# A helical minibinder meets a PadR family regulator

We start with a 78-residue minibinder of three helices, which lays its first two against the target, a DNA-binding transcriptional regulator of the PadR family from Actinomycetes. Every structure here is predicted, and every effect comes from a computed assessment of the interface rather than a measurement.

Here is the target: MEKLGRVGKATLDVLDALANAEEDQHGFALAKQVGRPTGSIYPALSRLEEAGWLESYWAEPAPEGRPRRRLYHLTEEGRQAAHELLSEKRSIAARKSVGKRSVPAFPGLVES

And here is our starting design: SDDDIEDFFDFAKFMLRRLRRLIPTDPERAKKIIDHLEDIFEGLEAEVKKAGSDRYRRKYRRYKRIFKILIKKYKERQ

The predicted pose of the binder on its target:
């Protein structure tokens, strides 16, 4: 499994969503869950899979011949690395947000 | 949005170029790239249909044609 270089917000949001998922996730579902366009999600998924953080496979076809779905999940190594990365990012955000204890540490309605 | 669709096409182009390089050198990785591109093209088709733009429909058809050519080359080397 490879280390990631600089990690953008879309990649962090994908990791967070997959780390908390109870089942394997389709790219459209991930995009909707994290509130980002599919054009930012699919590059993140590809980069993570190439680096060995996640794997994907084809789900069984729908009975009426609908397009098959590609499902994604973190590998065991990827899950551990995601926990470490997300914990590190939360620690950095907490230090920057001293005096802003009532607001979320990541994107939304509030800036740093 | 148009910027999101352009980013998606740019990524598809990057992956197509990668597939072209890998077909003769690393067919196992090429197969993984093909699976990803199938998913990417389904996503592009949905975004292009939503946008309703003739320019994006033509771009989609052009990129899909390239993908089909590369799949054929991949299968010929197996």
């Amino acid at each position: 499994m490879e280390k990631l270089g600089r990690v953008g917000k879309a990649t962090l949001d994908v990791l967070d969503a997959l780390a908390n998922a109870e089942e394997d996730q389709h790219g459209f579902a991930l995009a909707k869950q994290v509130g980002r366009p599919t054009g930012s999600i699919y590059p993140a998924l590809s980069r993570l899979e190439e680096a060995g953080w996640l794997e994907s496979y084809w789900a069984e076809p729908a009975p009426e011949g609908r397009p098959r779905r590609r499902l994604y999940h973190l590998t065991e190594e990827g899950r551990q690395a995601a926990h470490e990365l997300l914990s590190e990012k939360r620690s950095i955000a907490a230090r920057k947000s001293v005096g802003k204890r009532s607001v979320p540490a990541f994107p939304g309605l509030v800036e740093s | 949005s148009d910027d999101d669709i352009e980013d998606f096409f740019d990524f598809a182009k990057f992956m197509l170029r990668r597939l072209r390089r890998l077909i003769p050198t690393d067919p196992e990785r090429a197969k993984k790239i093909i699976d990803h591109l199938e998913d990417i093209f389904e996503g592009l088709e949905a975004e292009v249909k939503k946008a309703g733009s003739d320019r994006y429909r033509r771009k989609y058809r052009r990129y899909k044609r390239i993908f089909k050519i590369l799949i054929k080359k991949y299968k010929e080397r197996q």

Along binder helix 1, Asp4, Phe8 and Phe11 cover a stretch of target from Pro37 to Ser46, and Arg18 pairs with target Glu50. Along helix 2, Asp35, Glu38 and Asp39 face the target's Trp58, Arg68, Arg70 and Tyr72, while binder His36, Glu42, Ala46 and Glu47 add contacts around them. Each step makes one replacement in the best design so far, which we call the parent.

## 1. F11D

In silico, the F11D variant's affinity declines relative to the parent, so we keep the phenylalanine. Binder Phe11 rests against target Tyr42, Pro43 and Ser46. With aspartate, the binder cannot be placed reliably, so we can only infer that a short, charged group is a poor substitute for a ring on this surface.

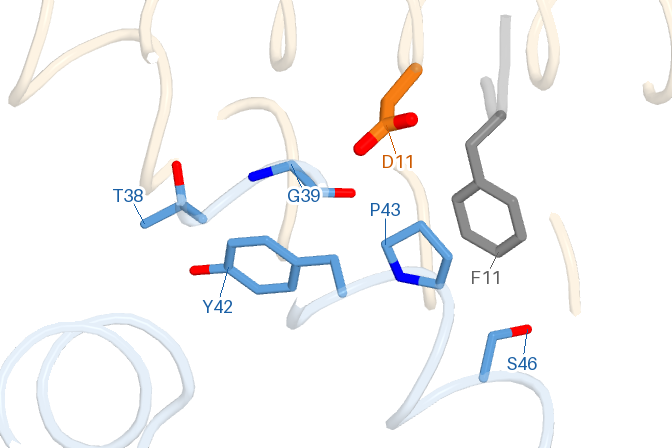
F11D beside target Tyr42, Pro43 and Ser46, with the old side chain in gray, the new one in orange and target residues in blue. Throughout, dashed lines are the polar contacts of just the one model drawn; only those that persist from model to model count as bonds in the text.

## 2. D35S

D35S gives a predicted loss of affinity, and the parent stays. On helix 2, Asp35 lies against target Trp58 and Arg70 and forms a salt bridge with the arginine. The variant's pose is uncertain, but serine has no charge to offer, which plausibly explains the loss.

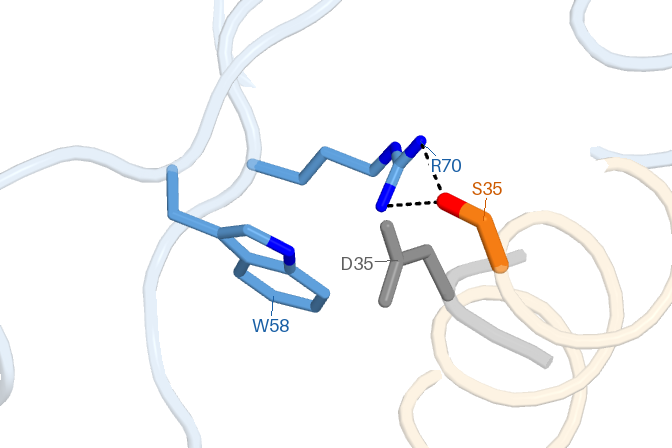
D35S with target Trp58 and Arg70.

## 3. E42Q

Under E42Q, predicted binding to the target is better, and this becomes our parent. Glu42, on helix 2, sits against target Pro67, whereas the glutamine only grazes target Phe28, Pro67 and Arg68. We have removed a charge and kept the size, but these contacts don't explain the gain.

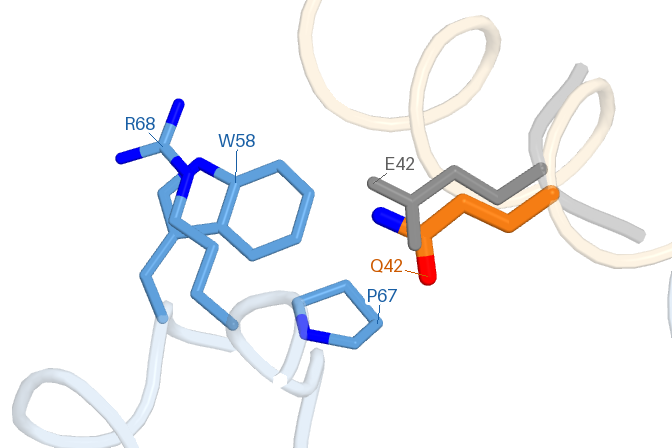
E42Q near target Trp58, Pro67 and Arg68.

## 4. D39N

The D39N variant's computed affinity falls far below the parent's, and we set it aside. Asp39, in the middle of helix 2, hydrogen-bonds to target Tyr42 and Tyr72 and lies against Arg70. The asparagine variant yields no dependable pose. Since the shape hardly changes, the likely cost is the carboxylate, a good acceptor for tyrosine hydroxyls and a favorable neighbor for arginine.

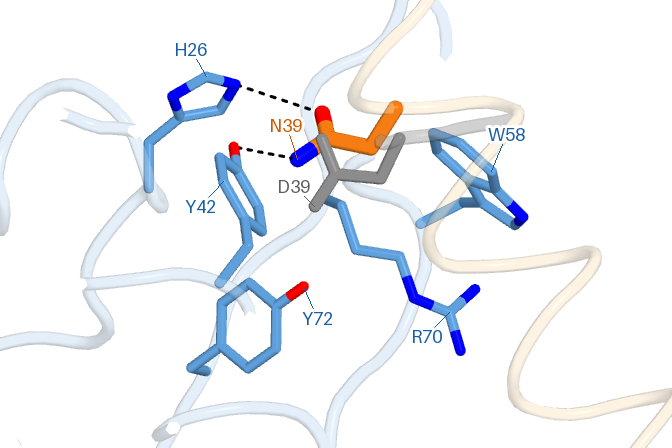
D39N among target Tyr42, Arg70 and Tyr72.

## 5. A46M

A46M brings a predicted gain in affinity, and we carry it forward. Farther along helix 2, Ala46 touches target Phe28, and methionine keeps that same partner. Presumably its long, flexible side chain covers the aromatic ring more fully than a methyl group can.

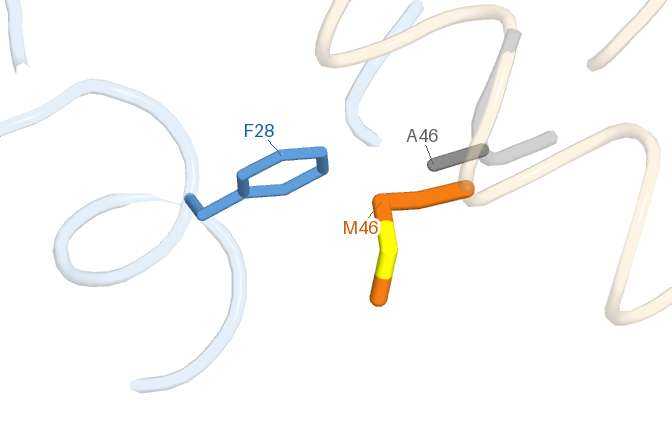
A46M next to target Phe28.

## 6. F11M

Under F11M, modelled binding is far worse, so Phe11 stays. In the parent, this binder ring contacts target Tyr42 and Pro43; with methionine, no trustworthy arrangement emerges. Taken with the aspartate result, this suggests that being hydrophobic is not enough, and that the flat, rigid ring matters.

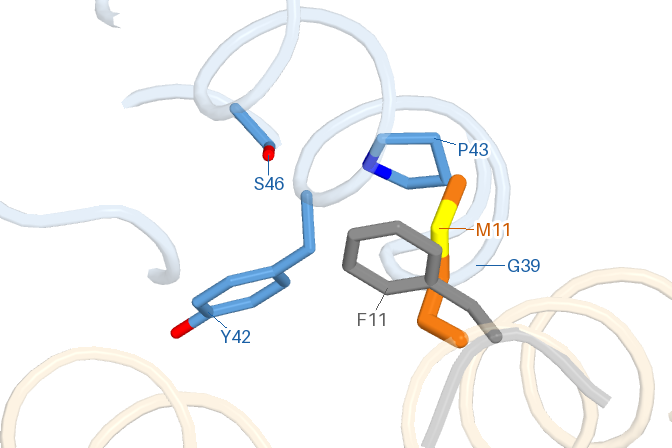
F11M, laid onto the parent's pose, with target Tyr42, Pro43 and Ser46.

## 7. H36F

In silico, the H36F variant's affinity improves greatly, giving us a new parent. His36, on helix 2, touches target Glu49 and hydrogen-bonds to it. Phenylalanine gives that up and settles against target Tyr42, Leu45, Ser46 and Tyr72. Burying a nonpolar side chain in this largely hydrophobic patch is probably worth more than a hydrogen bond that water can also supply.

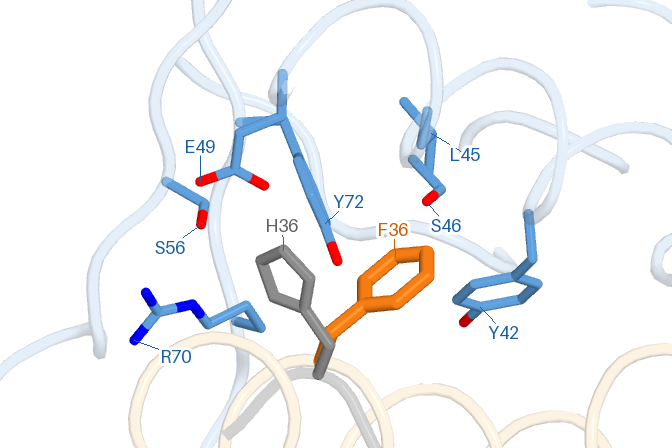
H36F with target Tyr42, Leu45, Ser46, Glu49 and Tyr72.

## 8. R29K

R29K comes out about level in predicted affinity, so the parent is unchanged. Arg29, early in helix 2, just brushes target Glu50, and lysine finds no lasting partner. The charge is conserved, and there seems to be little contact to lose.

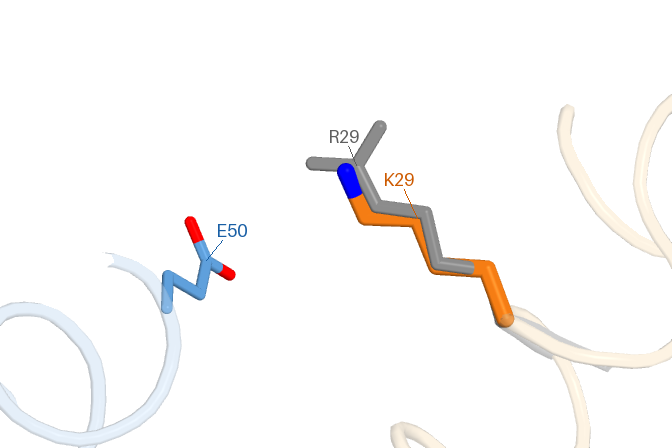
R29K and target Glu50.

## 9. E47L

Under E47L, binding is predicted to be worse, and we keep the glutamate. Binder Glu47 rests on target Thr38 and hydrogen-bonds to it. Leucine contacts target Phe28 instead, while binder Asp4 picks up a hydrogen bond to the backbone of target Gly39. Apparently these new contacts don't make up for the polar link to Thr38.

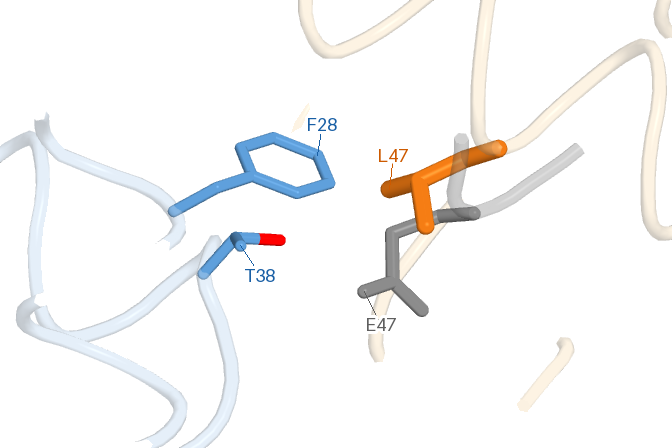
E47L with target Phe28 and Thr38.

## 10. K73E

The K73E variant's computed affinity is on par with the parent's, and we don't adopt it. Position 73 is on binder helix 3, where neither lysine nor glutamate makes a consistent target contact. That is probably why even a charge reversal makes so little difference.

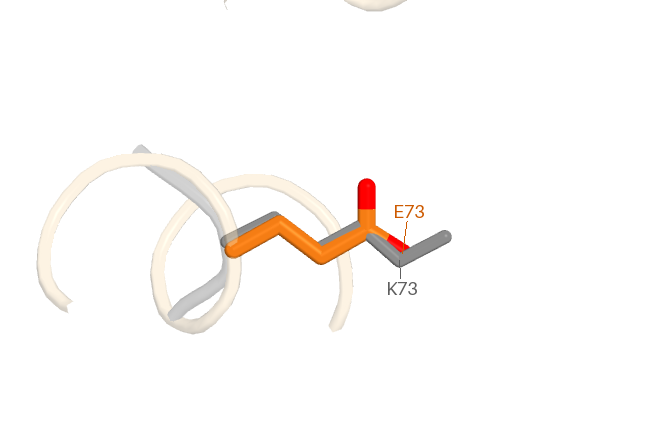
K73E, with no target residue close enough to be drawn.

## 11. F8Y

For F8Y, the prediction is a loss of affinity, so Phe8 remains. On helix 1, both rings lie against target Thr38, Gly39 and Tyr42, so the contacts alone offer no explanation. Perhaps the added hydroxyl is crowded, or sheds water without finding a partner.

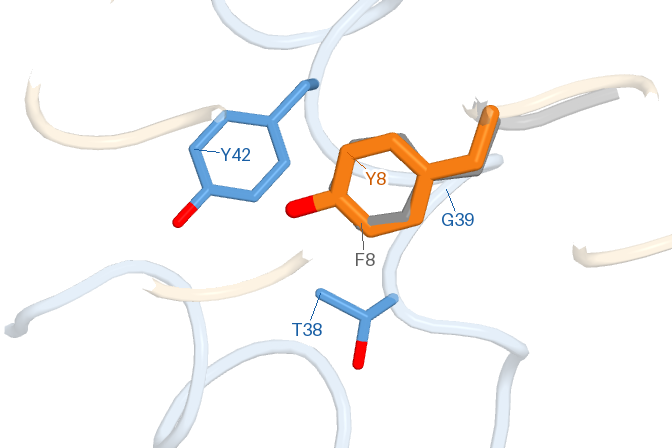
F8Y beside target Thr38, Gly39 and Tyr42.

## 12. F36M

Under F36M, modelled binding is essentially unaffected, and the parent keeps Phe36. Methionine still reaches target Leu45, Ser46 and Tyr72, though it lacks the ring's contact with Tyr42. Compare this with binder position 11: the same replacement is costly there, while here hydrophobic bulk seems to suffice.

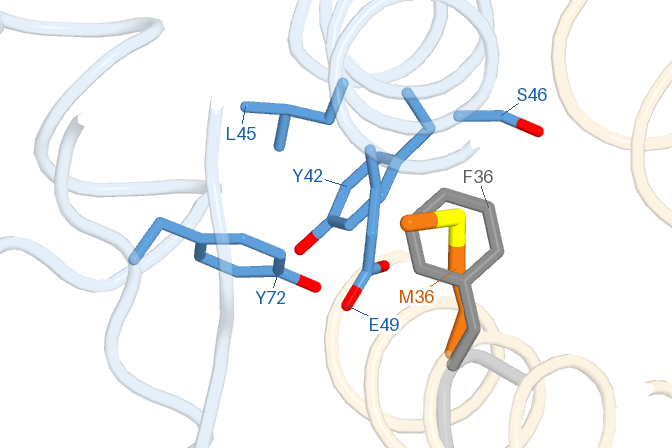
F36M among target Tyr42, Leu45, Ser46 and Tyr72.

## 13. D39M

In silico, the D39M variant's affinity drops steeply, and the parent stands. Methionine fits against target Tyr42, Arg70 and Tyr72, but the aspartate's hydrogen bonds to the tyrosines are gone. Binder Glu47 also loses its packing against target Thr38. Filling this space appears to be no substitute for satisfying its polar groups.

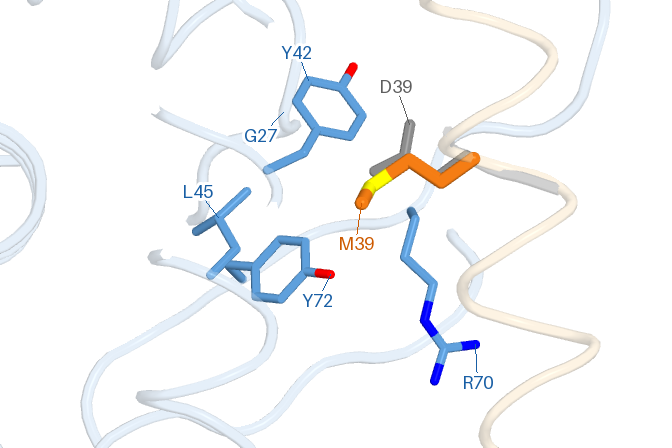
D39M with target Tyr42, Arg70 and Tyr72.

## 14. D39V

D39V gives a large predicted loss of affinity, so we keep Asp39. Valine touches target Tyr42, Trp58 and Arg70, but cannot hydrogen-bond to the tyrosines as aspartate does. Its branching also suits helices poorly, though the simplest inference is what it shares with asparagine and methionine: none has a carboxylate.

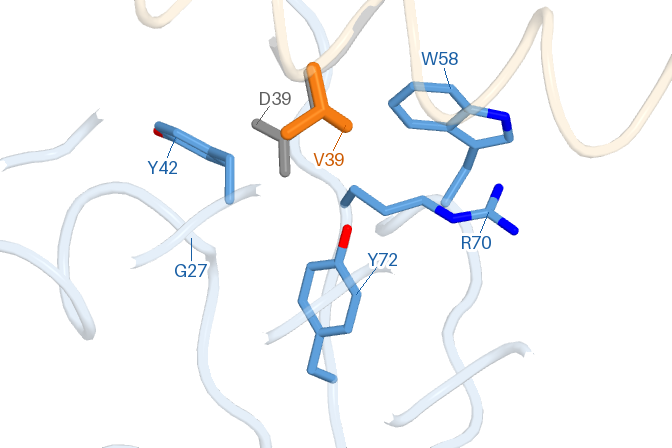
D39V near target Tyr42, Trp58, Arg70 and Tyr72.

## 15. D4L

Under D4L, expected binding is far worse, and we discard it. Binder Asp4 simply leans on target Pro37, and the leucine variant has no reliable placement, so the contacts don't account for so large an effect. An aspartate near a helix's amino end often stabilizes it, which may matter for helix 1.

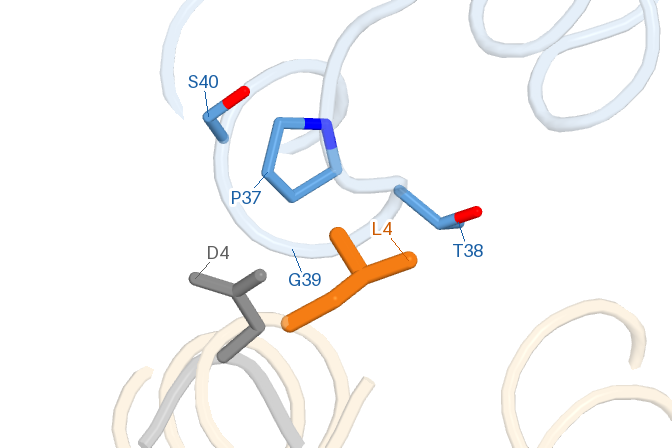
D4L, laid onto the parent's pose, with target Pro37, Thr38, Gly39 and Ser40.

## 16. D39E

The D39E variant's computed affinity roughly matches the parent's, so Asp39 stays. Glutamate preserves the hydrogen bonds to target Tyr42 and Tyr72 and the contact with Arg70. It also reaches target His26 and hydrogen-bonds to the backbone of Gly27. Elsewhere, binder Met46 gains contact with target Thr38, while binder Phe36 loses target Leu45 and Tyr72. The carboxylate seems to be what counts, with the gains and losses from its longer reach perhaps cancelling.

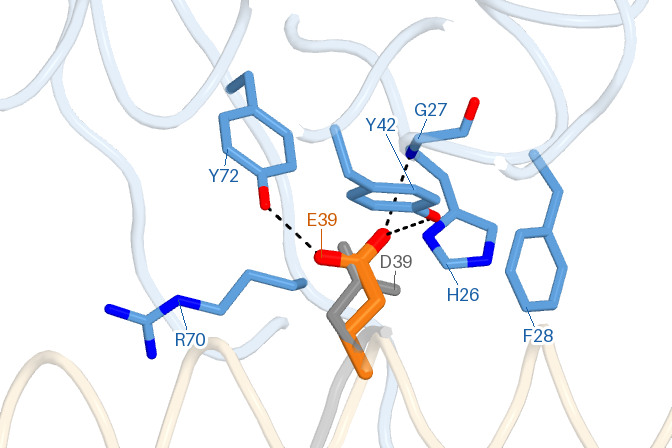
D39E among target His26, Gly27, Tyr42, Arg70 and Tyr72.

## 17. R18Y

R18Y leads to a predicted loss of affinity, and we retain the arginine. On helix 1, Arg18 forms a salt bridge with target Glu50, which tyrosine scarcely reaches. Binder Phe36 also loses touch with target Leu45. The missing charge pair is the likeliest cause.

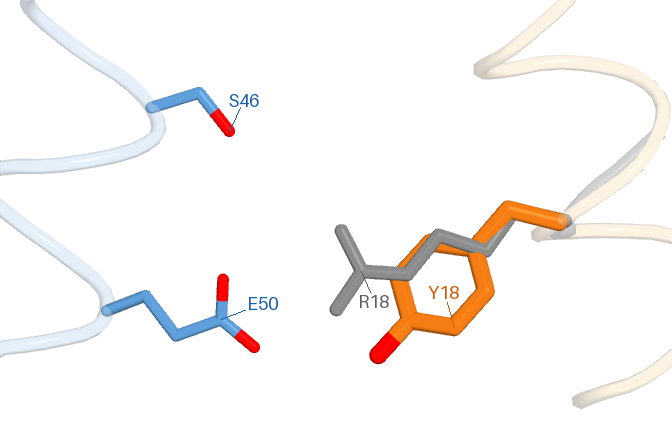
R18Y with target Ser46 and Glu50.

## What this target wants

The best design overall carries E42Q, A46M and H36F, and is predicted to bind far better than the start. In its confidently modelled interface, binder Gln42 rests on target Pro67 and hydrogen-bonds to the backbone of Arg68, a bond not seen when that replacement first appears.

Here is its sequence: SDDDIEDFFDFAKFMLRRLRRLIPTDPERAKKIIDFLEDIFQGLEMEVKKAGSDRYRRKYRRYKRIFKILIKKYKERQ

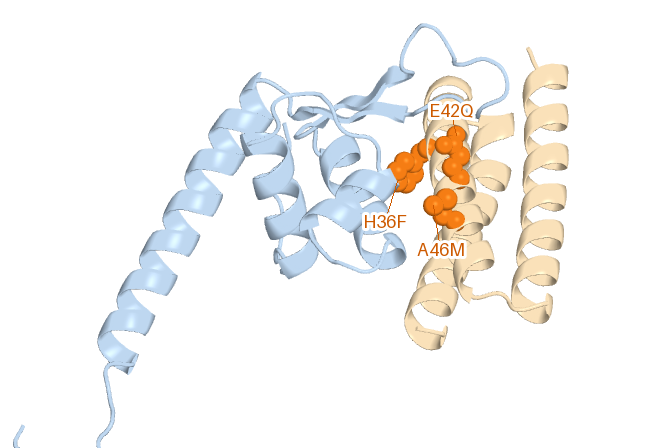
The whole final complex, with the target in pale blue, the binder in pale orange and the side chains that differ from the start as orange spheres.

So the predictions favor a hydrophobic center around target Tyr42: phenylalanines at binder positions 8 and 11, and a large nonpolar residue at 36, either phenylalanine or methionine. Beside these, they favor aspartate or glutamate at binder position 39, bridging target Tyr42 and Tyr72 next to Arg70.

Around that center, they favor binder Asp35 and Arg18 for salt bridges to target Arg70 and Glu50, Met46 against target Phe28, neutral Gln42 by target Pro67, Glu47 for target Thr38, and Asp4 by target Pro37. The replacements tried at binder positions 29 and 73 matter little.

What the predictions tell us to avoid is a neutral residue at binder position 39, losing the ring at 11, a hydroxyl on the ring at 8, leucine at 4 or 47, and breaking either of those salt bridges.